Target, a lysozyme inhibitor LprI N-terminal domain-containing protein from Cognatiyoonia koreensis: MCSMRILLFVFLTAANPCFADLSSPEAQLRTFANCAGRLTAQLEFEWLMLDGNSAATQEQRQQIVDILNSMIPDGRGREVLAWRTDARAAQRGLLERAQFASDNTDAAWAKKAAARYLASCTAFLLS

Starting design, a 65-residue minibinder: MSEPRTRAYYRKMTAEEILREMAEFAAELAEIVKKRKGERSRAEKKRGFALYNAILDAGDVLGLM

Here is the predicted structure of the unmutated complex.
Amino acid sequence: MCSMRILLFVFLTAANPCFADLSSPEAQLRTFANCAGRLTAQLEFEWLMLDGNSAATQEQRQQIVDILNSMIPDGRGREVLAWRTDARAAQRGLLERAQFASDNTDAAWAKKAAARYLASCTAFLLS
Amino acid sequence: MSEPRTRAYYRKMTAEEILREMAEFAAELAEIVKKRKGERSRAEKKRGFALYNAILDAGDVLGLM
């Protein structure tokens, strides 16, 4: 993701794509917490809004949650829960805009963003 | 809902107020979900999603009290 913290070097950083940062234990923890939250929002959306079953999403969510739980350091459970809750809310906002925004360009953008976040999360689960 | 029902909204309320609103929203949501998904109007889908999300946000805040 091209999150705009990347302003330190005008010539060298102007063309850099944004990546999910998995280079450190802290970054891994944040990434898996974010994914747990976003997959939870997707599962809830499917239960409420879409026909069919949610077995694949439920399995993906559970696998991500299991990985996350294995890496949470002692004393950081509440912080990780807050990250999951924030990510769940953010994904719900994208799904709401994708489904219900009156501006078609915004809805299309939100749909793509929601899908990209989920695809990046499920990529960890190639099996 | 006149004001967005976010976690920030619910943090300003007492536990009793949160619980009463959750009960009202759950009852309204139950009426919407009586219909099969294909039978719900666009407005009902939008309202149902908003109600569900509000209940979840309210519950998150309540769990921190």
């Amino acid at each position: 993701m091209c999150s705009m913290r990347i302003l330190l070097f005008v010539f060298l950083t102007a063309a850099n794509p944004c990546f999910a940062d998995l280079s450190s234990p802290e970054a891994q923890l944040r990434t898996f917490a974010n994914c747990a939250g976003r997959l939870t929002a997707q599962l809830e959306f499917e239960w409420l809004m879409l026909d069919g079953n949610s077995a694949a999403t439920q399995e993906q969510r559970q696998q991500i949650v299991d990985i996350l739980n294995s890496m949470i350091p002692d004393g950081r459970g509440r912080e990780v829960l807050a990250w999951r809750t924030d990510a769940r809310a953010a994904q719900r906002g994208l799904l709401e805009r994708a489904q219900f925004a009156s501006d078609n360009t915004d809805a299309a953008w939100a749909k793509k963003a929601a899908a990209r976040y989920l695809a990046s999360c499920t990529a960890f689960l190639l099996s | 809902m006149s004001e967005p029902r976010t976690r920030a909204y619910y943090r300003k309320m007492t536990a009793e107020e949160i619980l009463r609103e959750m009960a009202e929203f759950a009852a309204e949501l139950a009426e919407i979900v009586k219909k099969r998904k294909g039978e719900r109007s666009r407005a009902e889908k939008k309202r149902g999603f908003a109600l569900y999300n509000a209940i979840l946000d309210a519950g998150d805040v309540l769990g921190l009290m």

The site on the target is mostly helical. One stretch supplies E44, F45, W47, L48 and M49, followed by L50 and D51 in a loop. Another runs from T85 to A101 and includes the charged D86, R88, R92 and E96 and the nonpolar L95 and F100. All structures and binding outcomes here are computed predictions, not measurements.

## Design 1

Q: The binder's loop residue K37 lies against target L50 and D51 and hydrogen-bonds to the backbone of W47 and L50. How does K37→P compare with the starting design?

A: Predicted affinity rises sharply, and the mutation is kept. P37 gives up the hydrogen bonds but rests against target M49, L50 and D51, while the backbone of binder G38 gains a hydrogen bond to D51. Proline's ring may hold the loop in a shape that suits this surface.

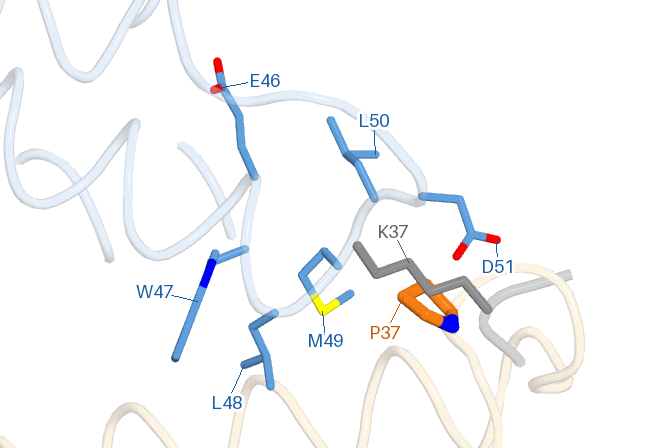
K37→P beside target residues E46 to D51, with the old side chain gray, the new one orange and the target's residues blue. The close-ups each come from a single predicted structure, whose polar contacts are dashed; the text goes by what most predictions agree on, which may be fewer bonds.

## Design 2

Q: Binder R7 forms a salt bridge with target D86, while binder G38, R40 and N53 hydrogen-bond to target D51, the L48 backbone and R92, respectively. What follows from R7→F, G38→H, R40→V and N53→Q together?

A: This is a far poorer predicted binder than the best design so far, and it is dropped. It cannot be placed reliably on the target. Disturbing several polar links at once may be responsible, but no mutation can be singled out.

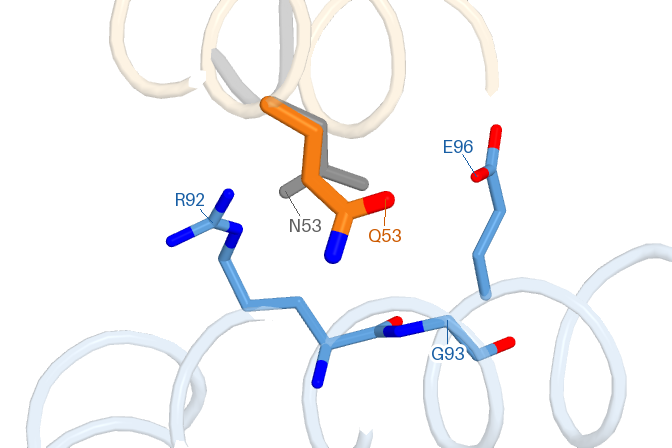
N53→Q near target R92, G93 and E96, with the variant laid onto the earlier design's pose.

## Design 3

Q: Binder F49, in helix 3, sits among target F45, M49, L95, E96 and F100. What does F49→Y do?

A: The modelled interaction gets stronger, and Y49 is carried forward. It touches the same residues, so the contacts do not explain the gain. Tyrosine preserves the aromatic ring, and its hydroxyl may suit the polar edge of this patch.

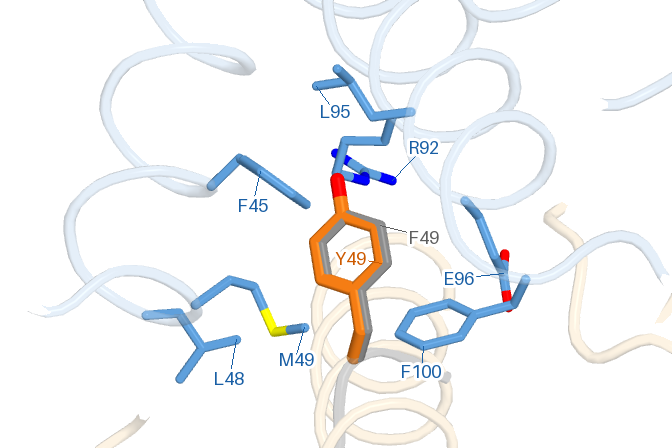
F49→Y among target F45, M49, L95, E96 and F100.

## Design 4

Q: Binder V33, in helix 2, grazes target L48. In binder helix 3, N53 hydrogen-bonds to target R92, L56 leans on that same arginine, and L64 has no lasting contact. How do V33→I, N53→S, L56→V and L64→A fare together?

A: They give a better predicted binder, and all four are kept. S53 retains the hydrogen bond, V56 touches both target R88 and R92, and I33 and A64 add no contacts. Elsewhere, binder R7 reaches target T85, binder Y49 reaches R92, and binder R42 hydrogen-bonds to the F100 backbone. Smaller side chains may let helix 3 settle closer, though the credit cannot be divided.

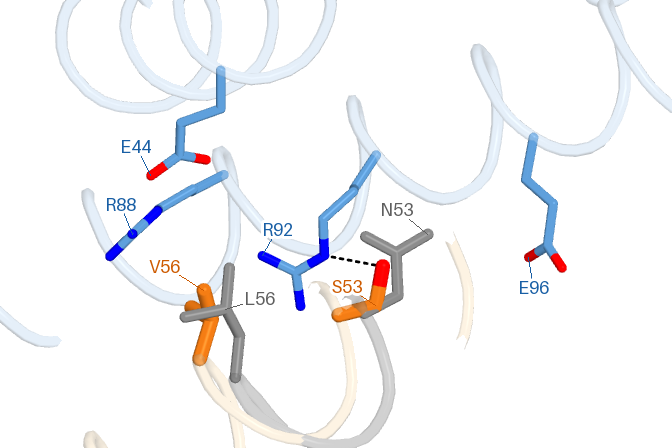
L56→V and N53→S near target R88 and R92.

## Design 5

Q: Binder R7 and R36 form salt bridges with target D86 and D51, and binder L29 brushes target L48. Binder Y52 hydrogen-bonds to target E44 and lies against W47 and L48. What happens with R7→N, L29→P, R36→Q and Y52→L?

A: Predicted affinity falls steeply, and the set is discarded. No dependable bound arrangement emerges. Removing the charges, losing the tyrosine and putting proline into helix 2 could each contribute.

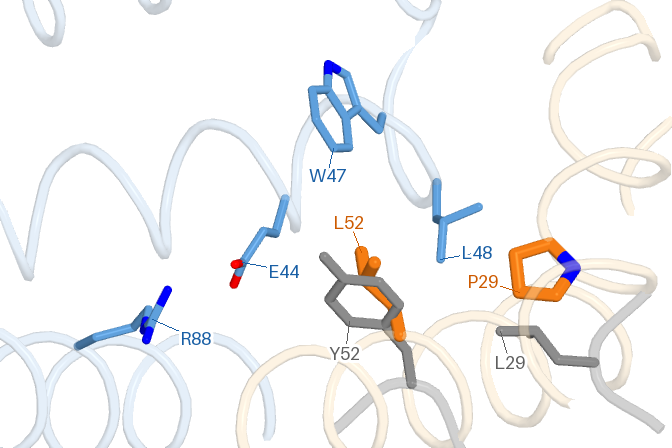
Y52→L and L29→P with target E44, W47, L48 and R88.

## Design 6

Q: From helix 1, binder R7 touches target T85 and pairs with D86. What is the effect of R7→L alone?

A: The modelled interaction gets weaker, so arginine stays. L7 still meets T85, but an uncharged side chain cannot form the salt bridge. This suggests that nonpolar contact is no substitute for the charge pair.

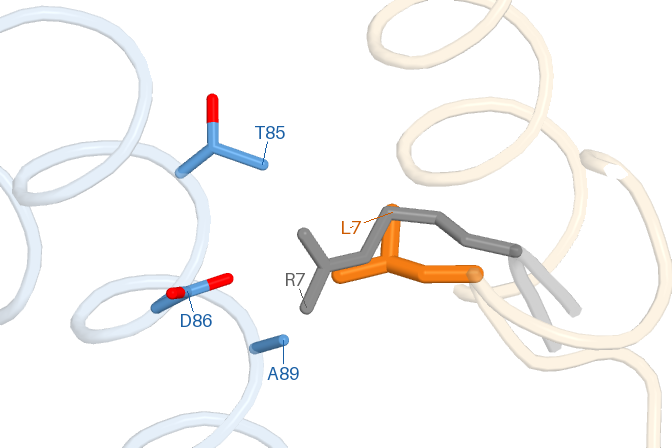
R7→L near target T85, D86 and A89.

## Design 7

Q: Binder G48, in helix 3, makes only glancing contact with target L48. How does G48→V compare with the best design so far?

A: Predicted affinity is about level, and the mutation is not adopted. V48 rests against target L48 and binder D60 gains a salt bridge with target R88, but binder K45 loses contact with target M49. These shifts may cancel out.

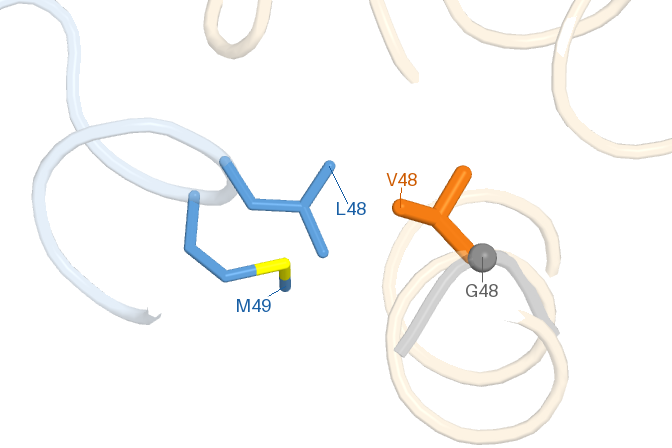
G48→V beside target L48 and M49.

## Design 8

Q: Along binder helix 3, R42 hydrogen-bonds to the target backbone at Q99 and F100, K45 touches target M49 and F100, Y49 occupies the patch around target F45 and L95, and D60 meets target T85. What comes of R42→F, K45→Y, Y49→W and D60→Q?

A: The result is a much poorer predicted binder, which is set aside. Its position on the target is too uncertain to assign contacts. Three bulky new rings may crowd the area around target F100, but their separate effects are unknown.

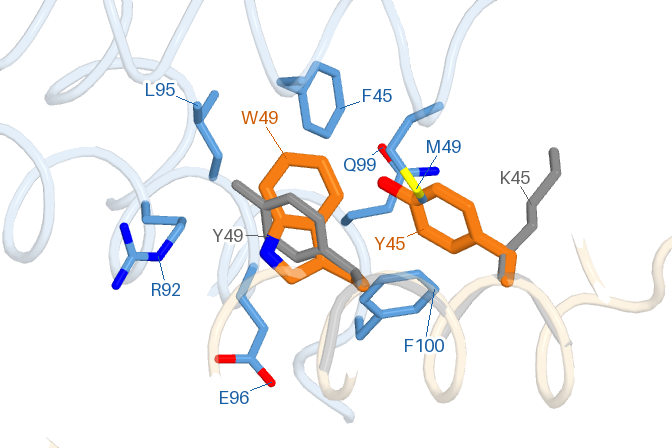
Y49→W and K45→Y near target F45, M49, L95 and F100, with the variant laid onto the earlier design's pose.

## Design 9

Q: Binder K46, also in helix 3, lies against target F100. What does K46→R do?

A: The modelled interaction stays about as strong, and lysine remains. R46 keeps the contact and adds a hydrogen bond to the F100 backbone. Binder D60 pairs with target R88, while binder V56 loses touch with target R92. Either basic residue seems to serve, and extra polar contacts need not bring a net gain.

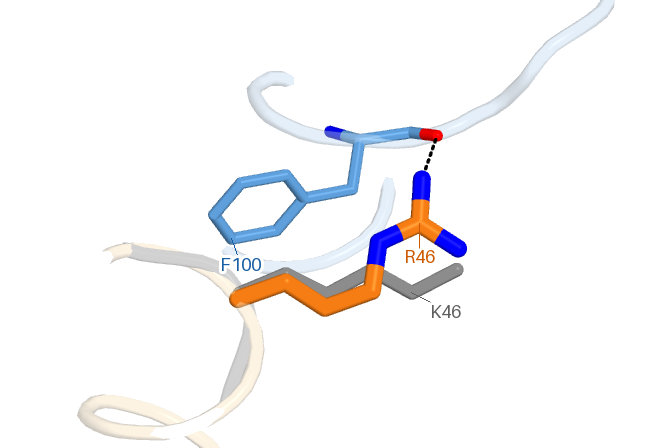
K46→R beside target F100.

## Design 10

Q: In the best design so far, binder R7 still contacts target T85 and forms its salt bridge with D86. How does R7→T fare?

A: Predicted affinity falls, and the mutation is dropped. T7 makes no persistent contact with the target, and binder V56 parts from target R92. Threonine is polar, but probably too short to reach D86, and it has no charge to offer.

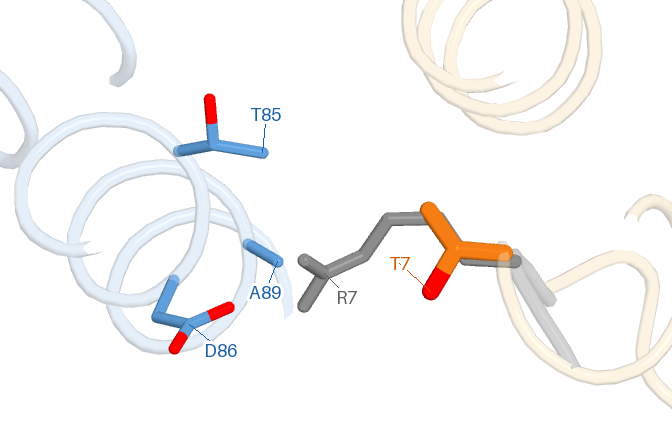
R7→T with target T85, D86 and A89.

## Design 11

Q: Binder L29 skims target L48, and binder Y52 contacts target E44, W47 and L48. Binder R36 and D57 form salt bridges with target D51 and R92. What is the result of L29→F, R36→N, Y52→K and D57→E?

A: This design is a poorer predicted binder and is not kept. F29 lies against target W47 and L48, and E57 preserves the salt bridge, but N36 hardly reaches D51. K52 retains only the L48 contact and brings its positive charge near target R88. Binder Y49 gains a hydrogen bond to the target R92 backbone but leaves L95, and binder S53 loses its bond to R92. Repulsion and lost contacts plausibly outweigh the gains, though no mutation is isolated.

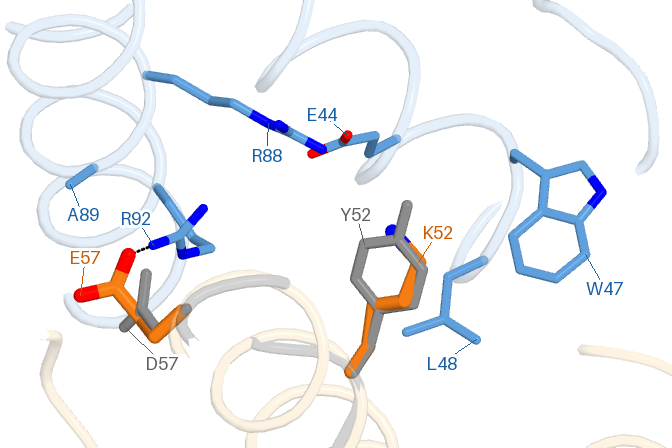
Y52→K and D57→E near target E44, W47, L48, R88 and R92.

## Design 12

Q: R7→V puts a small, branched side chain where the binder's arginine meets target T85 and D86. What happens?

A: The modelled interaction weakens, so R7 is retained. V7 has no stable partner on the target, and binder V56 and D60 lose their contacts with target R92 and T85. As with leucine and threonine, the missing salt bridge is the likely cause.

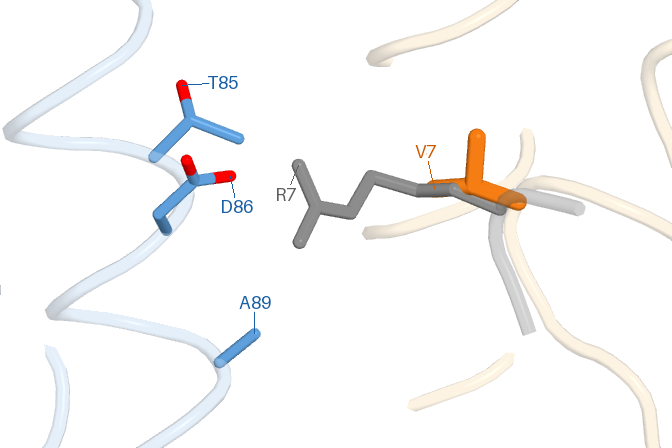
R7→V beside target T85, D86 and A89.

## Design 13

Q: Binder R11, in helix 1, makes no consistent contact with the target. What does R11→E do?

A: Predicted affinity falls, and R11 stays. E11 makes no consistent contact either, yet the salt bridge between binder R7 and target D86 disappears. Sitting about one helical turn from R7, the glutamate may draw that arginine away or repel D86.

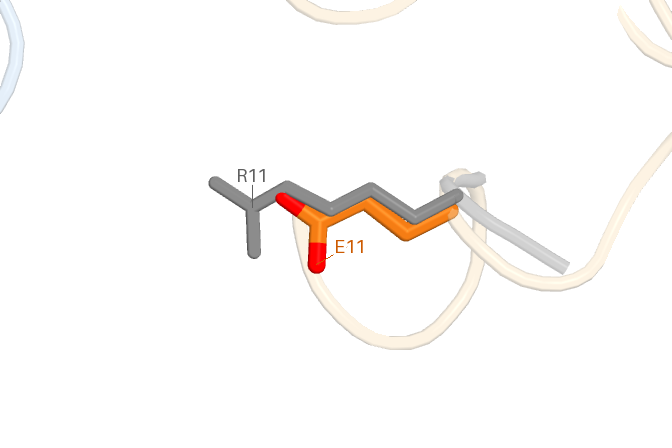
R11→E, with no target residue close enough to be drawn.

## Design 14

Q: Binder Y49 touches target F45, L48, M49, R92, L95, E96 and F100. How does Y49→K compare with the best design so far?

A: The modelled interaction gets far weaker, and tyrosine is retained. The binder sits differently on the target, with K49 touching only F100. A flexible, charged chain probably cannot replace a ring in this largely nonpolar patch, even with E96 nearby.

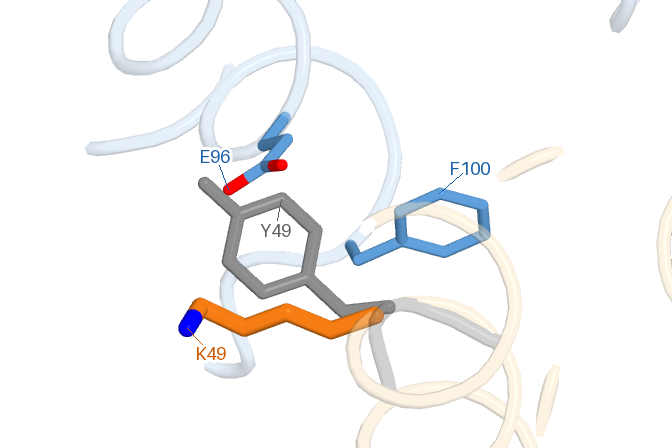
Y49→K near target E96 and F100, with the old binder laid onto the new pose.

## Design 15

Q: The backbone of binder G38, in the loop, hydrogen-bonds to target D51. What follows from G38→D?

A: Predicted affinity is essentially unchanged, and glycine stays. The hydrogen bond is gone, and D38 places a negative charge close to D51. The contacts do not explain why this is tolerated, although water around a loop may soften the repulsion.

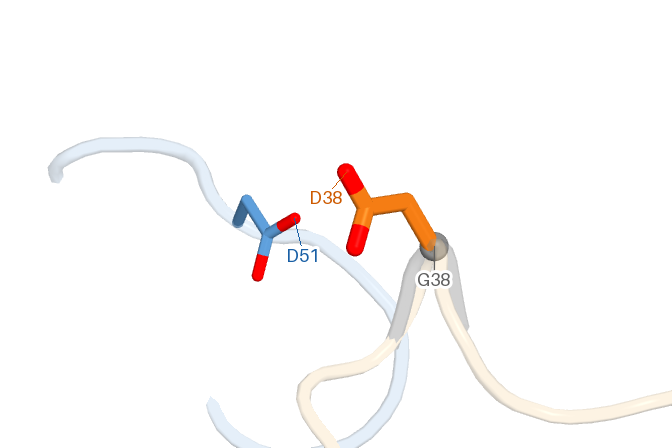
G38→D beside target D51.

## Design 16

Q: Binder L29, in helix 2, only brushes target L48. What is the effect of L29→P alone?

A: It yields a far poorer predicted binder and is discarded. P29 has no lasting target contact. Binder R7 and P37 gain contacts with target D86 and L48, but binder Y49 and Y52 lose target L95 and W47. Proline lacks the backbone hydrogen that a helix uses for bonding, so it probably distorts the fold supporting both tyrosines. It may also account for much of the loss in design 5.

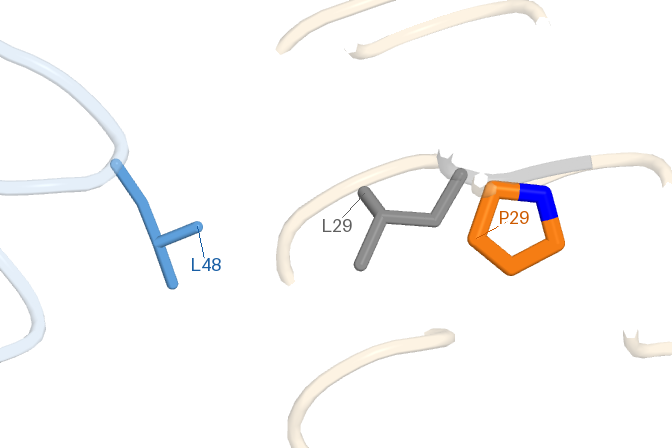
L29→P near target L48.

## The resulting design

The best design overall is design 4, a far better predicted binder than the start, with a confidently modelled interface. It carries V33→I, K37→P, F49→Y, N53→S, L56→V and L64→A.

Final sequence: MSEPRTRAYYRKMTAEEILREMAEFAAELAEIIKKRPGERSRAEKKRGYALYSAIVDAGDVLGAM

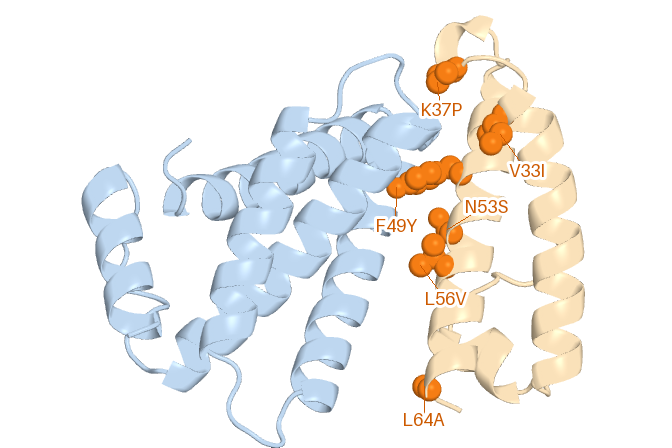
The whole final complex, with the target pale blue, the binder pale orange and the side chains that differ from the start as orange spheres.

The predictions most clearly favor three binder features: proline at 37 against target M49 to D51, an aromatic ring at 49 (preferably tyrosine) among target F45, M49, L95 and F100, and arginine at 7 to pair with target D86.

Evidence from combined mutations is less direct. It supports binder Y52 against target E44, W47 and L48, small side chains at 53 and 56 beside target R92, and binder R36 opposite target D51. The modelled interface also has long basic residues at binder 42, 45 and 46 around target F100, and an acid at 57 facing target R92.

The predictions argue against lysine at binder 49, short or nonpolar replacements at 7, a negative charge at 11, and proline at 29 within helix 2. The last two show that a residue with little or no target contact can still matter to the modelled interface.